# Designing an antibody against a poppy pentatricopeptide repeat protein

An arginine sits on one of the target's helices, with a run of glutamates just along the chain and a hydrophobic patch nearby. The target is a pentatricopeptide repeat-containing protein from Papaver somniferum, possibly a single domain of it, and the binder is an antibody Fv. Every structure and binding outcome here is a prediction, with no measurement behind it.

Target sequence: MHVGSSLIEMYAKCGNLTDAEYVFHAMPTRDMISWNSIIKAYSQNGYPKKAIMHFRKMTEEEGIKPTSTTFVAVLSACSHSGLVDEGLTFLRQ

Starting binder: VH: EVQLVESGGGLVQPGGSLRLSCAASGFTIGDYFMSWVRQAPGKGLEWVASILPIVGFADYADSVKGRFTISADTSKNTAYLQMNSLRAEDTAVYYCARGRDYSPLFALWGQGTLVTVSS VL: DIQMTQSPSSLSASVGDRVTITCRASQDIDYWLAWYQQKPGKAPKLLIYSASRLQSGVPSRFSGSGSGTDFTLTISSLQPEDFATYYCQQSDDFPLTFGQGTKVEIK

Predicted structure:
Amino acid sequence: MHVGSSLIEMYAKCGNLTDAEYVFHAMPTRDMISWNSIIKAYSQNGYPKKAIMHFRKMTEEEGIKPTSTTFVAVLSACSHSGLVDEGLTFLRQ
Amino acid sequence: EVQLVESGGGLVQPGGSLRLSCAASGFTIGDYFMSWVRQAPGKGLEWVASILPIVGFADYADSVKGRFTISADTSKNTAYLQMNSLRAEDTAVYYCARGRDYSPLFALWGQGTLVTVSS
Amino acid sequence: DIQMTQSPSSLSASVGDRVTITCRASQDIDYWLAWYQQKPGKAPKLLIYSASRLQSGVPSRFSGSGSGTDFTLTISSLQPEDFATYYCQQSDDFPLTFGQGTKVEIK
């Protein structure tokens, strides 16, 4: 776990998504933990489309795969926003 | 063989409804962004809607929001586009497209189905 | 919404020519840009994603470059089968948007 991911989480907890995003993009490399941190930040602060945008970008990055933590964060974001469609069976994983 | 096959296009009156189907084979749709992209005759490509079934996400172009509904039935491995309150400007070839993994990068396309909205 | 503007609208070139198509975004989209090829009567085909990454099965004469707002698709040596319309598409934010297309005609 890198200091950058801890900073992202700290800024998110204070509702400062601008600085969380800045830290995320300033990191020289972004790993699974940093992606999960920014996705969680947007999910917990009521920005479901931004959470989805980072989730899909995470999956485009070479060598990084979503985890159960990633899916929980994204699913939580979608359920808060009312963007969730009927019939989701995600939890069977 | 991995493929997408659209069906359900046709001629419809303004104000009418139509349901497009996109049957997938060779892969399971639940894990992919499934999208509809349309192309009016002689025009460019326009994104219409996307769904990511595994997380229950769906979104729409402003021009169709409130009139069109994208859905997926993973038991039938089929995505749908329910189109209501159709207008002449909805006339287009409608393509179903699958993303690369969980991304709406349109790596796999169907052949398209024509929807004509005309009096 | 992020608007994508392609240049030129059309071009004519000979087999073997180097062809360059540009795409400009109305805001910084980092590298979240894709290029598609569409032949008459056919569905589009993904060529390039993430601005510069070649999709599997696409010939190496196709390449992409750029970041931020300005992007380029290059065909290093035009072949007869490259006669098509090319579209850029941003995937930085919803709604997903395409450029208006560039028609490439063989002289």

Numbering runs sequentially along each chain, and binder residues are marked heavy or light. At the start, heavy CDR-H2 covers the hydrophobic patch around target F55 and F71, while CDR-H3 and the light chain meet target R56, K57, E60 and E61.

## Variant 1

Problem: What happens to affinity when heavy I51S and L52R are introduced into CDR-H2?

Solution: Predicted affinity falls sharply. Heavy L52 rests against target F55, while heavy I51 makes no lasting target contact, and the variant cannot be placed reliably. Arginine may suit that aromatic neighbour poorly, or serine may weaken the loop's support; the pair cannot be separated.

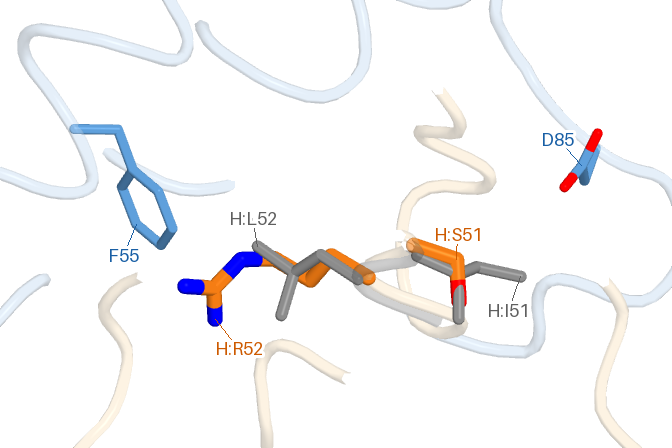
Heavy I51S and L52R on the earlier pose near target F55 and D85, with old side chains gray, new ones orange and target residues blue. In every panel, a dashed line is a polar contact in that particular model; a bond that most other predictions lack is treated as absent in the text.

## Variant 2

Problem: Does the heavy F33L variant bind less or more avidly than the best design so far?

Solution: Less avidly, by prediction. In CDR-H1, heavy F33 lies against target R56; with leucine, the binding geometry becomes uncertain. A flat aromatic ring probably partners arginine better than a branched chain does.

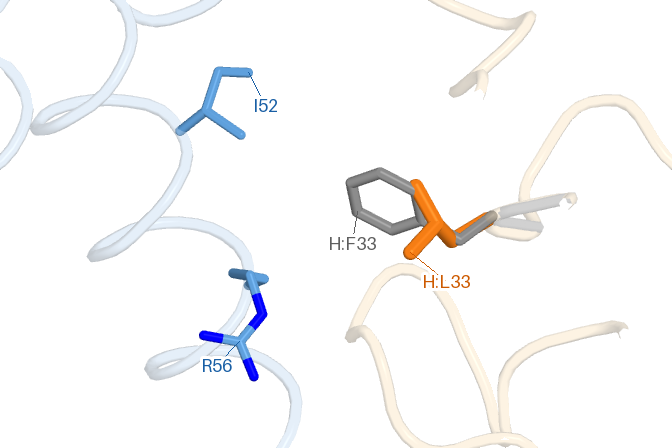
Heavy F33L on the earlier pose, beside target I52 and R56.

## Variant 3

Problem: Imagine a binder that differs only by heavy G56N. How does its affinity compare?

Solution: Predicted affinity is comparable. This CDR-H2 glycine grazes target L83 and V84. Asparagine settles against V84, and heavy V55 gains contact with target I52, but neither brings a clear benefit. The glycine stays.

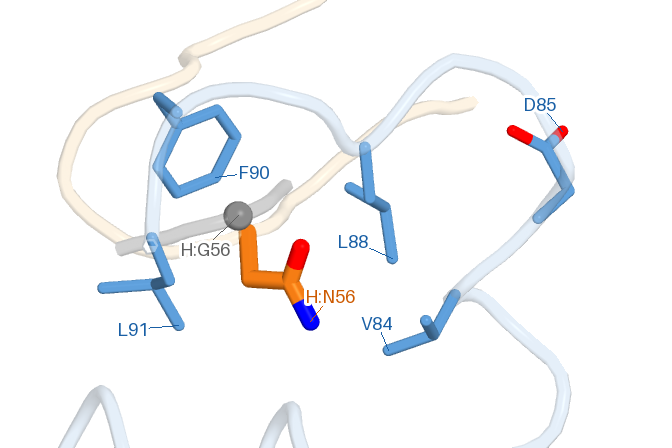
Heavy G56N near target V84 and D85.

## Variant 4

Problem: Say we engineer light W32Y into CDR-L1. Gain, loss, or no real change?

Solution: No real change is predicted. Tryptophan contacts target K57 and E60, and tyrosine keeps only K57. The smaller ring appears sufficient, but tryptophan is retained.

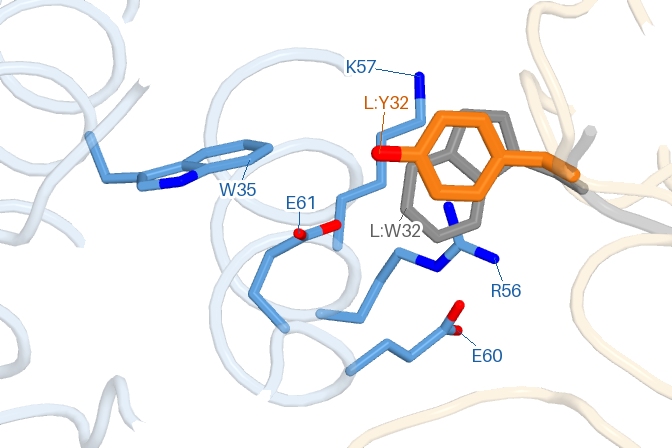
Light W32Y near target K57 and E60.

## Variant 5

Problem: What happens to affinity when heavy S103K enters CDR-H3?

Solution: Computed affinity falls steeply. Serine nestles against target E60 and hydrogen-bonds to it. Lysine might seem a natural partner for glutamate, yet no dependable pose emerges. A long, charged side chain may not fit here.

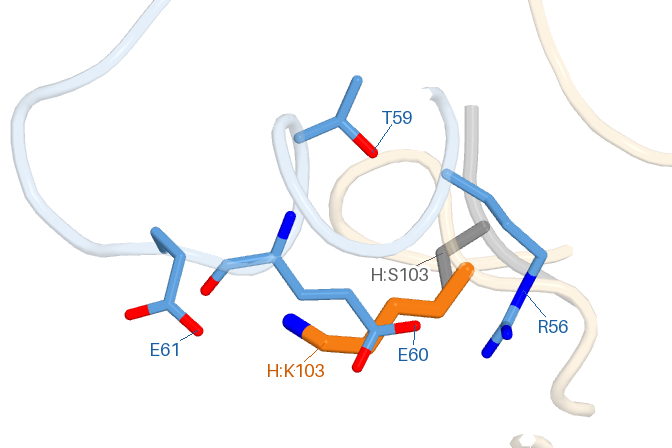
Heavy S103K on the earlier pose, near target R56 and E60.

## Variant 6

Problem: With heavy F57I and light D92L, is binding less or more avid?

Solution: Far less avid, in the model. Heavy F57 in CDR-H2 covers target I52 and C78, while light D92 in CDR-L3 forms a salt bridge and a backbone hydrogen bond with target K57. The variant has no trustworthy pose. Losing the ring, the charge or both could be responsible.

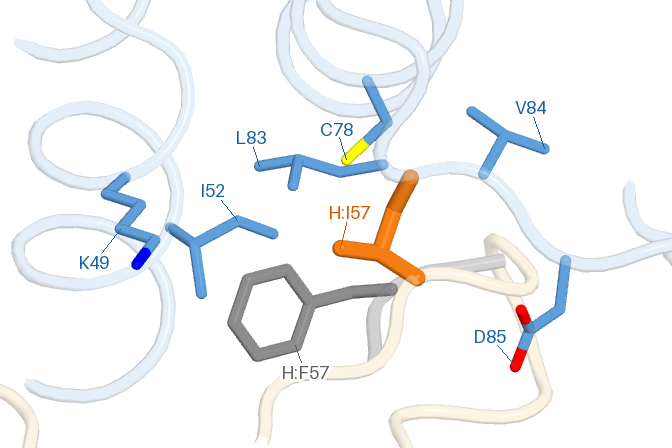
Heavy F57I on the earlier pose, near target I52 and C78.

## Variant 7

Problem: Imagine heavy S103D as the only difference. How does affinity compare?

Solution: Lower affinity is expected. Serine's hydrogen bond to target E60 gives way to an uncertain pose. Aspartate could repel E60, but lysine also fares badly, so this position more likely prefers something small and neutral.

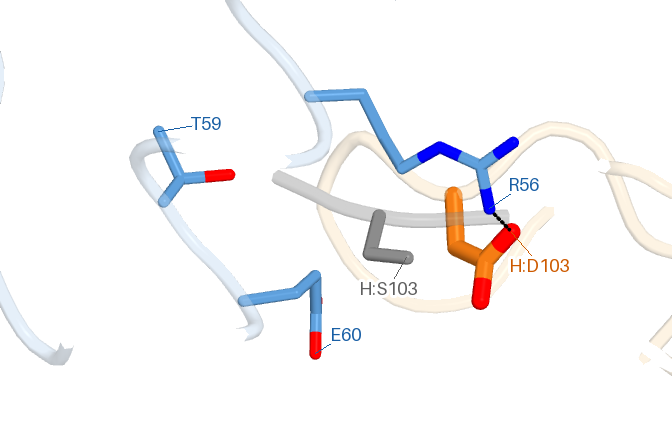
Heavy S103D near target R56, T59 and E60.

## Variant 8

Problem: Say we put heavy D101N and F106Q into CDR-H3. Gain, loss, or no real change?

Solution: A predicted gain, and both mutations carry forward. Heavy residue 101 only brushes target T59 before and after, and heavy residue 106 has no persistent target contact in either form. The contacts do not explain the result. Removing a negative charge near the target's glutamates might help, but neither mutation is tested alone.

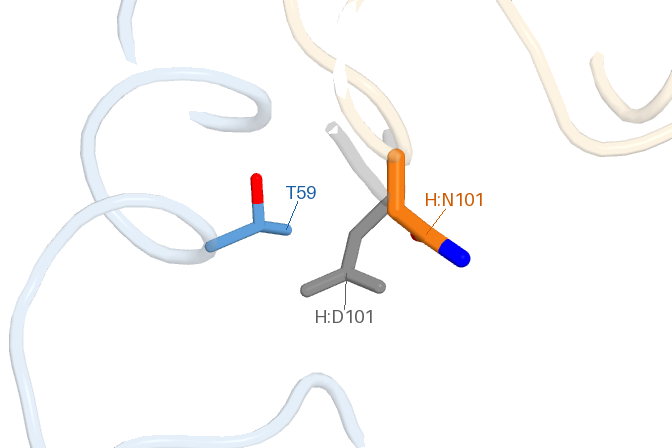
Heavy D101N beside target T59.

## Variant 9

Problem: What happens to affinity when light S91K is introduced into CDR-L3?

Solution: Predicted affinity rises, and the mutation is kept. Serine hydrogen-bonds to target R56. Lysine preserves the backbone hydrogen bond, lies along R56 and forms salt bridges with target E60 and E61, which plausibly outweigh having a like charge near the arginine.

The pose also shifts. Heavy D31 and I54 gain contact with target F71, and heavy F33 with target I52, while heavy Y102 leaves target F55 and heavy S103 leaves target E60.

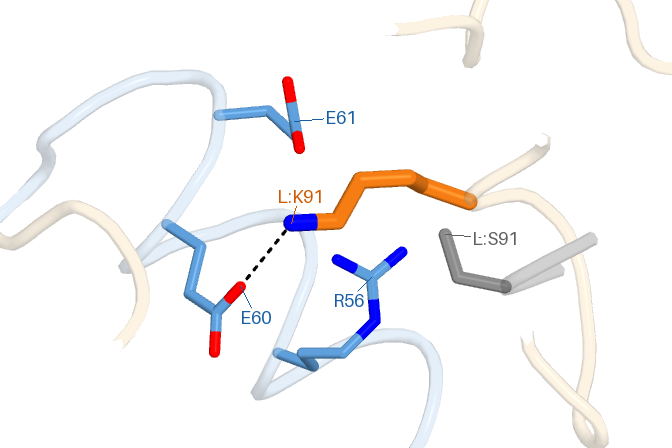
Light S91K among target R56, E60 and E61.

## Variant 10

Problem: Does a variant with heavy F33R and V55W bind less or more avidly?

Solution: Less avidly, as modelled. Heavy residue 33 stays against target R56 but trades target I52 for a salt bridge with E60. Heavy V55 touches target V74, L75 and C78; tryptophan drops C78 and reaches F55, F71 and F90. Meanwhile, heavy D31 and I54 lose target F71, and heavy R100 no longer rests on target E60. The new contacts may simply displace useful ones, though neither mutation can be blamed alone.

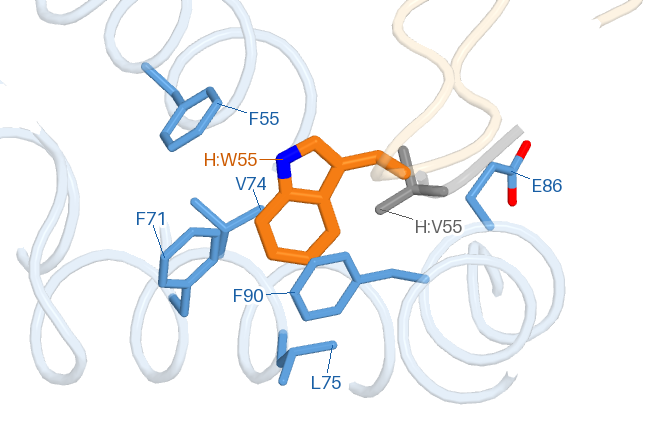
Heavy V55W near target F55, F71 and F90, with the old binder laid onto the new pose.

## Variant 11

Problem: Imagine only light D93E is changed, in CDR-L3. How does affinity compare?

Solution: Predicted affinity is lower. Both acids merely skim target M53, and elsewhere heavy D31 loses contact with target F71. The local contacts offer no clear explanation.

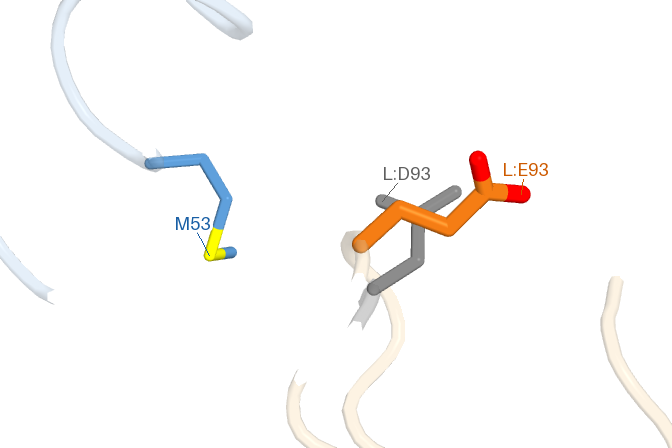
Light D93E beside target M53.

## Variant 12

Problem: Say we engineer heavy F57M. Gain, loss, or no real change?

Solution: A large predicted loss. Phenylalanine sits against target K49, I52 and C78, whereas the methionine variant finds no reliable pose. Together with the variant containing isoleucine, this suggests that hydrophobicity is not enough and the broad, rigid ring matters.

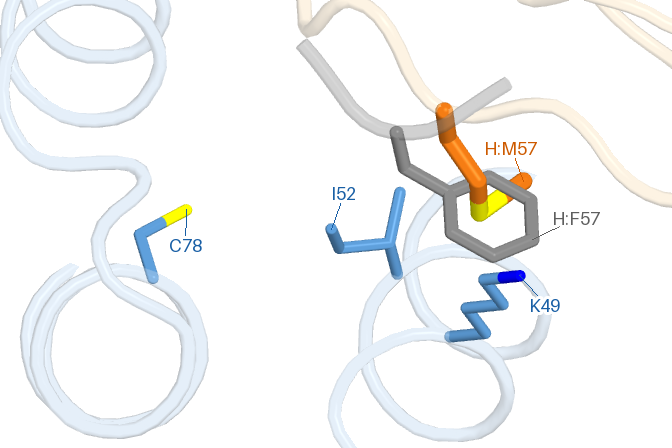
Heavy F57M near target K49, I52 and C78.

## Variant 13

Problem: What happens to affinity when light F94A is introduced into CDR-L3?

Solution: Computed affinity holds steady. Light F94 has no stable target contact at this stage, and alanine just grazes target M53. Heavy Y102 loses contact with target I64 at no evident cost. The phenylalanine seems dispensable here, but stays.

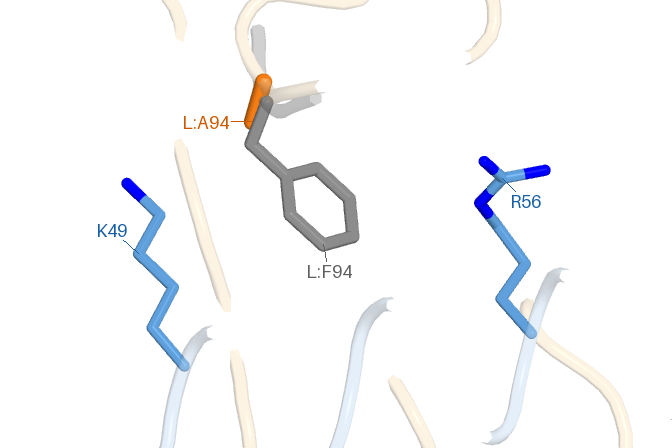
Light F94A with target K49 and R56.

## Variant 14

Problem: With heavy R100V and light K91D, is binding less or more avid?

Solution: Less avid, by prediction. Heavy R100 in CDR-H3 leans on target E60 and hydrogen-bonds to its backbone; valine does neither. Light D91 gains a salt bridge with target R56 but gives up those with E60 and E61. The pose shifts, and despite some new contacts, heavy F33 loses target R56 and heavy L52 loses target F55. Removing both positive charges probably suits the acidic stretch poorly, though their shares are unknown.

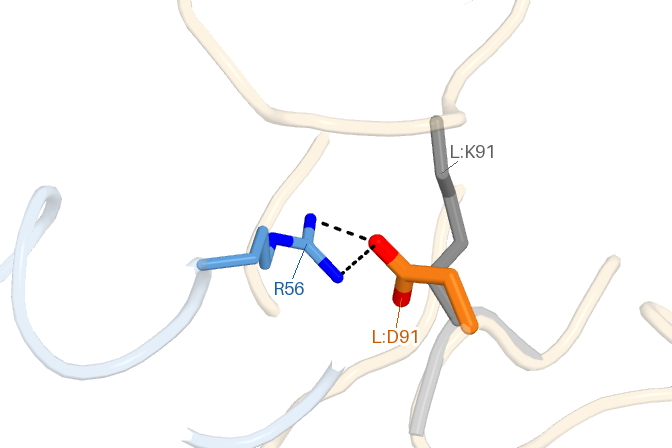
Light K91D beside target R56, with the old binder laid onto the new pose.

## Variant 15

Problem: Imagine a binder with heavy Y102N and light K91G. How does its affinity compare?

Solution: Much lower affinity is predicted. Heavy Y102 in CDR-H3 spreads across the target loop from G63 to P66, while asparagine contacts only target T59, with a backbone hydrogen bond. Glycine keeps the backbone bond to target R56 but loses the lysine's salt bridges, and the pose moves. Both the lost ring and the lost charge may contribute.

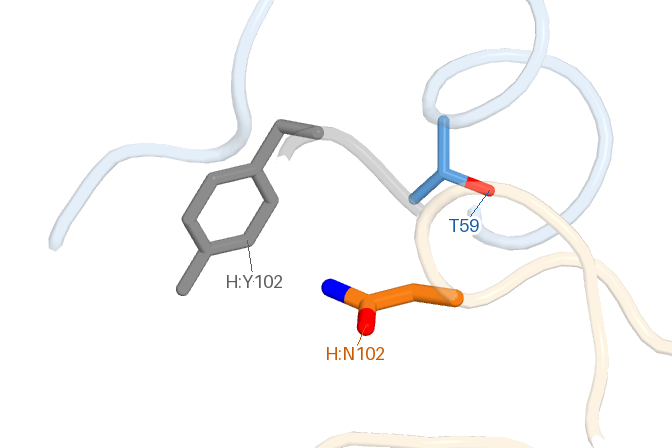
Heavy Y102N beside target T59, with the old binder laid onto the new pose.

## Variant 16

Problem: Say we engineer heavy P104A into CDR-H3. Gain, loss, or no real change?

Solution: The model gives a gain, and the mutation carries forward. Neither residue holds a target contact in this pose. Elsewhere, heavy D59 settles against target K49 and light S50 gains a backbone hydrogen bond with target E61, while light K91 loses its E61 salt bridge. Removing proline's backbone constraint may let the loop adjust.

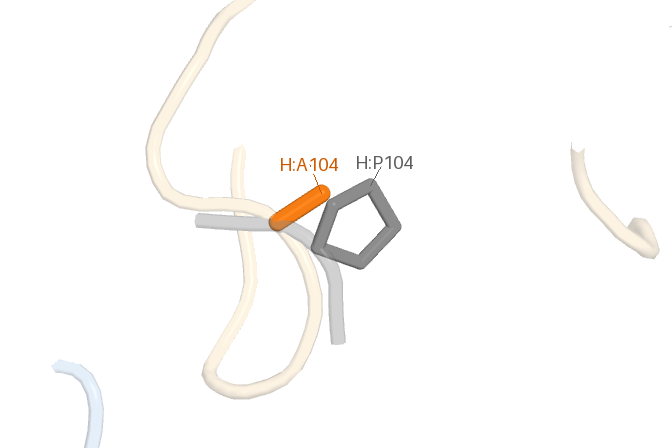
Heavy P104A, with no target residue close enough to draw.

## Variant 17

Problem: What happens to affinity when heavy A58T is introduced into CDR-H2?

Solution: Predicted affinity stays about level. Alanine makes no regular target contact, while threonine hydrogen-bonds to the backbone of target L83. That bond may only repay the water it displaces. Alanine is retained.

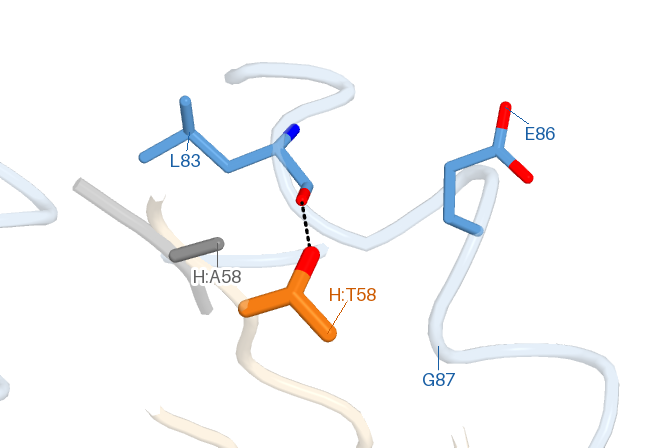
Heavy A58T near target L83, E86 and G87.

## Variant 18

Problem: Now that heavy A104 is in place, does light D93E bind less or more avidly than the best design so far?

Solution: About equally avidly, by prediction, so it is not kept. Aspartate lightly touches target K50 and M53, and glutamate only M53. The earlier penalty does not recur, but in neither background does the longer acid help.

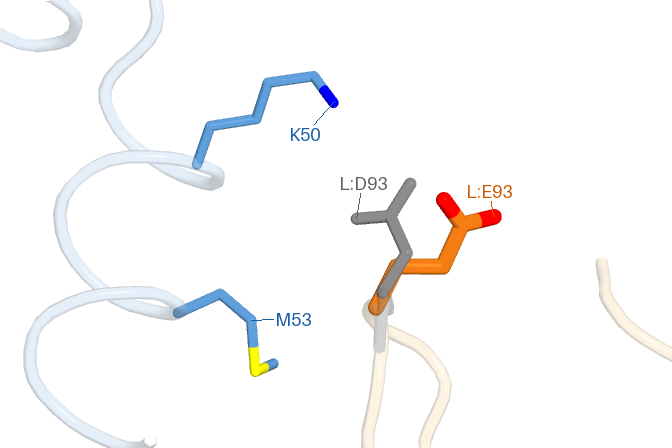
Light D93E near target K50 and M53.

## What the target wants

The best design overall is variant 16, carrying heavy D101N, P104A and F106Q with light S91K. Its modelled interface is confident, and its predicted binding is far better than at the start.

Final binder: VH: EVQLVESGGGLVQPGGSLRLSCAASGFTIGDYFMSWVRQAPGKGLEWVASILPIVGFADYADSVKGRFTISADTSKNTAYLQMNSLRAEDTAVYYCARGRNYSALQALWGQGTLVTVSS VL: DIQMTQSPSSLSASVGDRVTITCRASQDIDYWLAWYQQKPGKAPKLLIYSASRLQSGVPSRFSGSGSGTDFTLTISSLQPEDFATYYCQQKDDFPLTFGQGTKVEIK

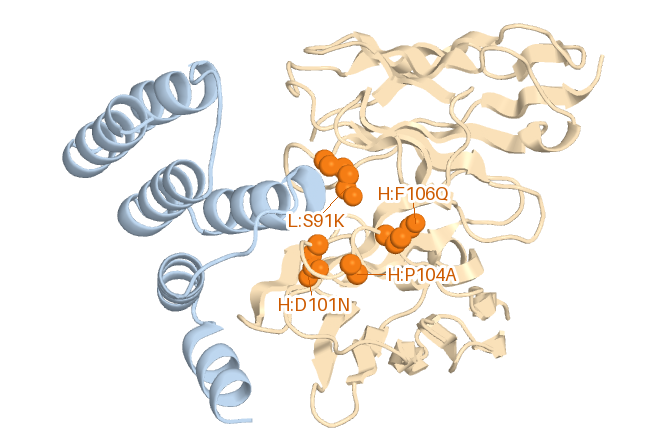
The final complex, with the target pale blue, the binder pale orange and side chains that differ from the start as orange spheres.

On the hydrophobic patch, the predictions favor nonpolar side chains: heavy L52 on target F55, heavy I54 on target F71, and heavy V55 on target V74, L75 and C78. Single mutations support aromatic rings at heavy F57, over target I52 and C78, and at heavy F33, against target R56. Heavy Y102 covers the target's G63–P66 loop, though its role is tested only in a pair.

Along the charged stretch, they favor complementary partners. Light K91 and heavy R100 engage target E60, and light R53 pairs with target E62, while light D92 and heavy D59 meet target K57 and K49. Light S91K is the only one of these tested alone. Away from direct contact, CDR-H3 does better with heavy A104 and with heavy N101 and Q106 together.

The predictions argue against swapping the heavy 33 or 57 rings for aliphatic chains, putting either charge at heavy 103 in the starting pose, or stripping the positive charges facing target E60. An extra contact, as at heavy 56 or 58, is not by itself enough to improve predicted affinity.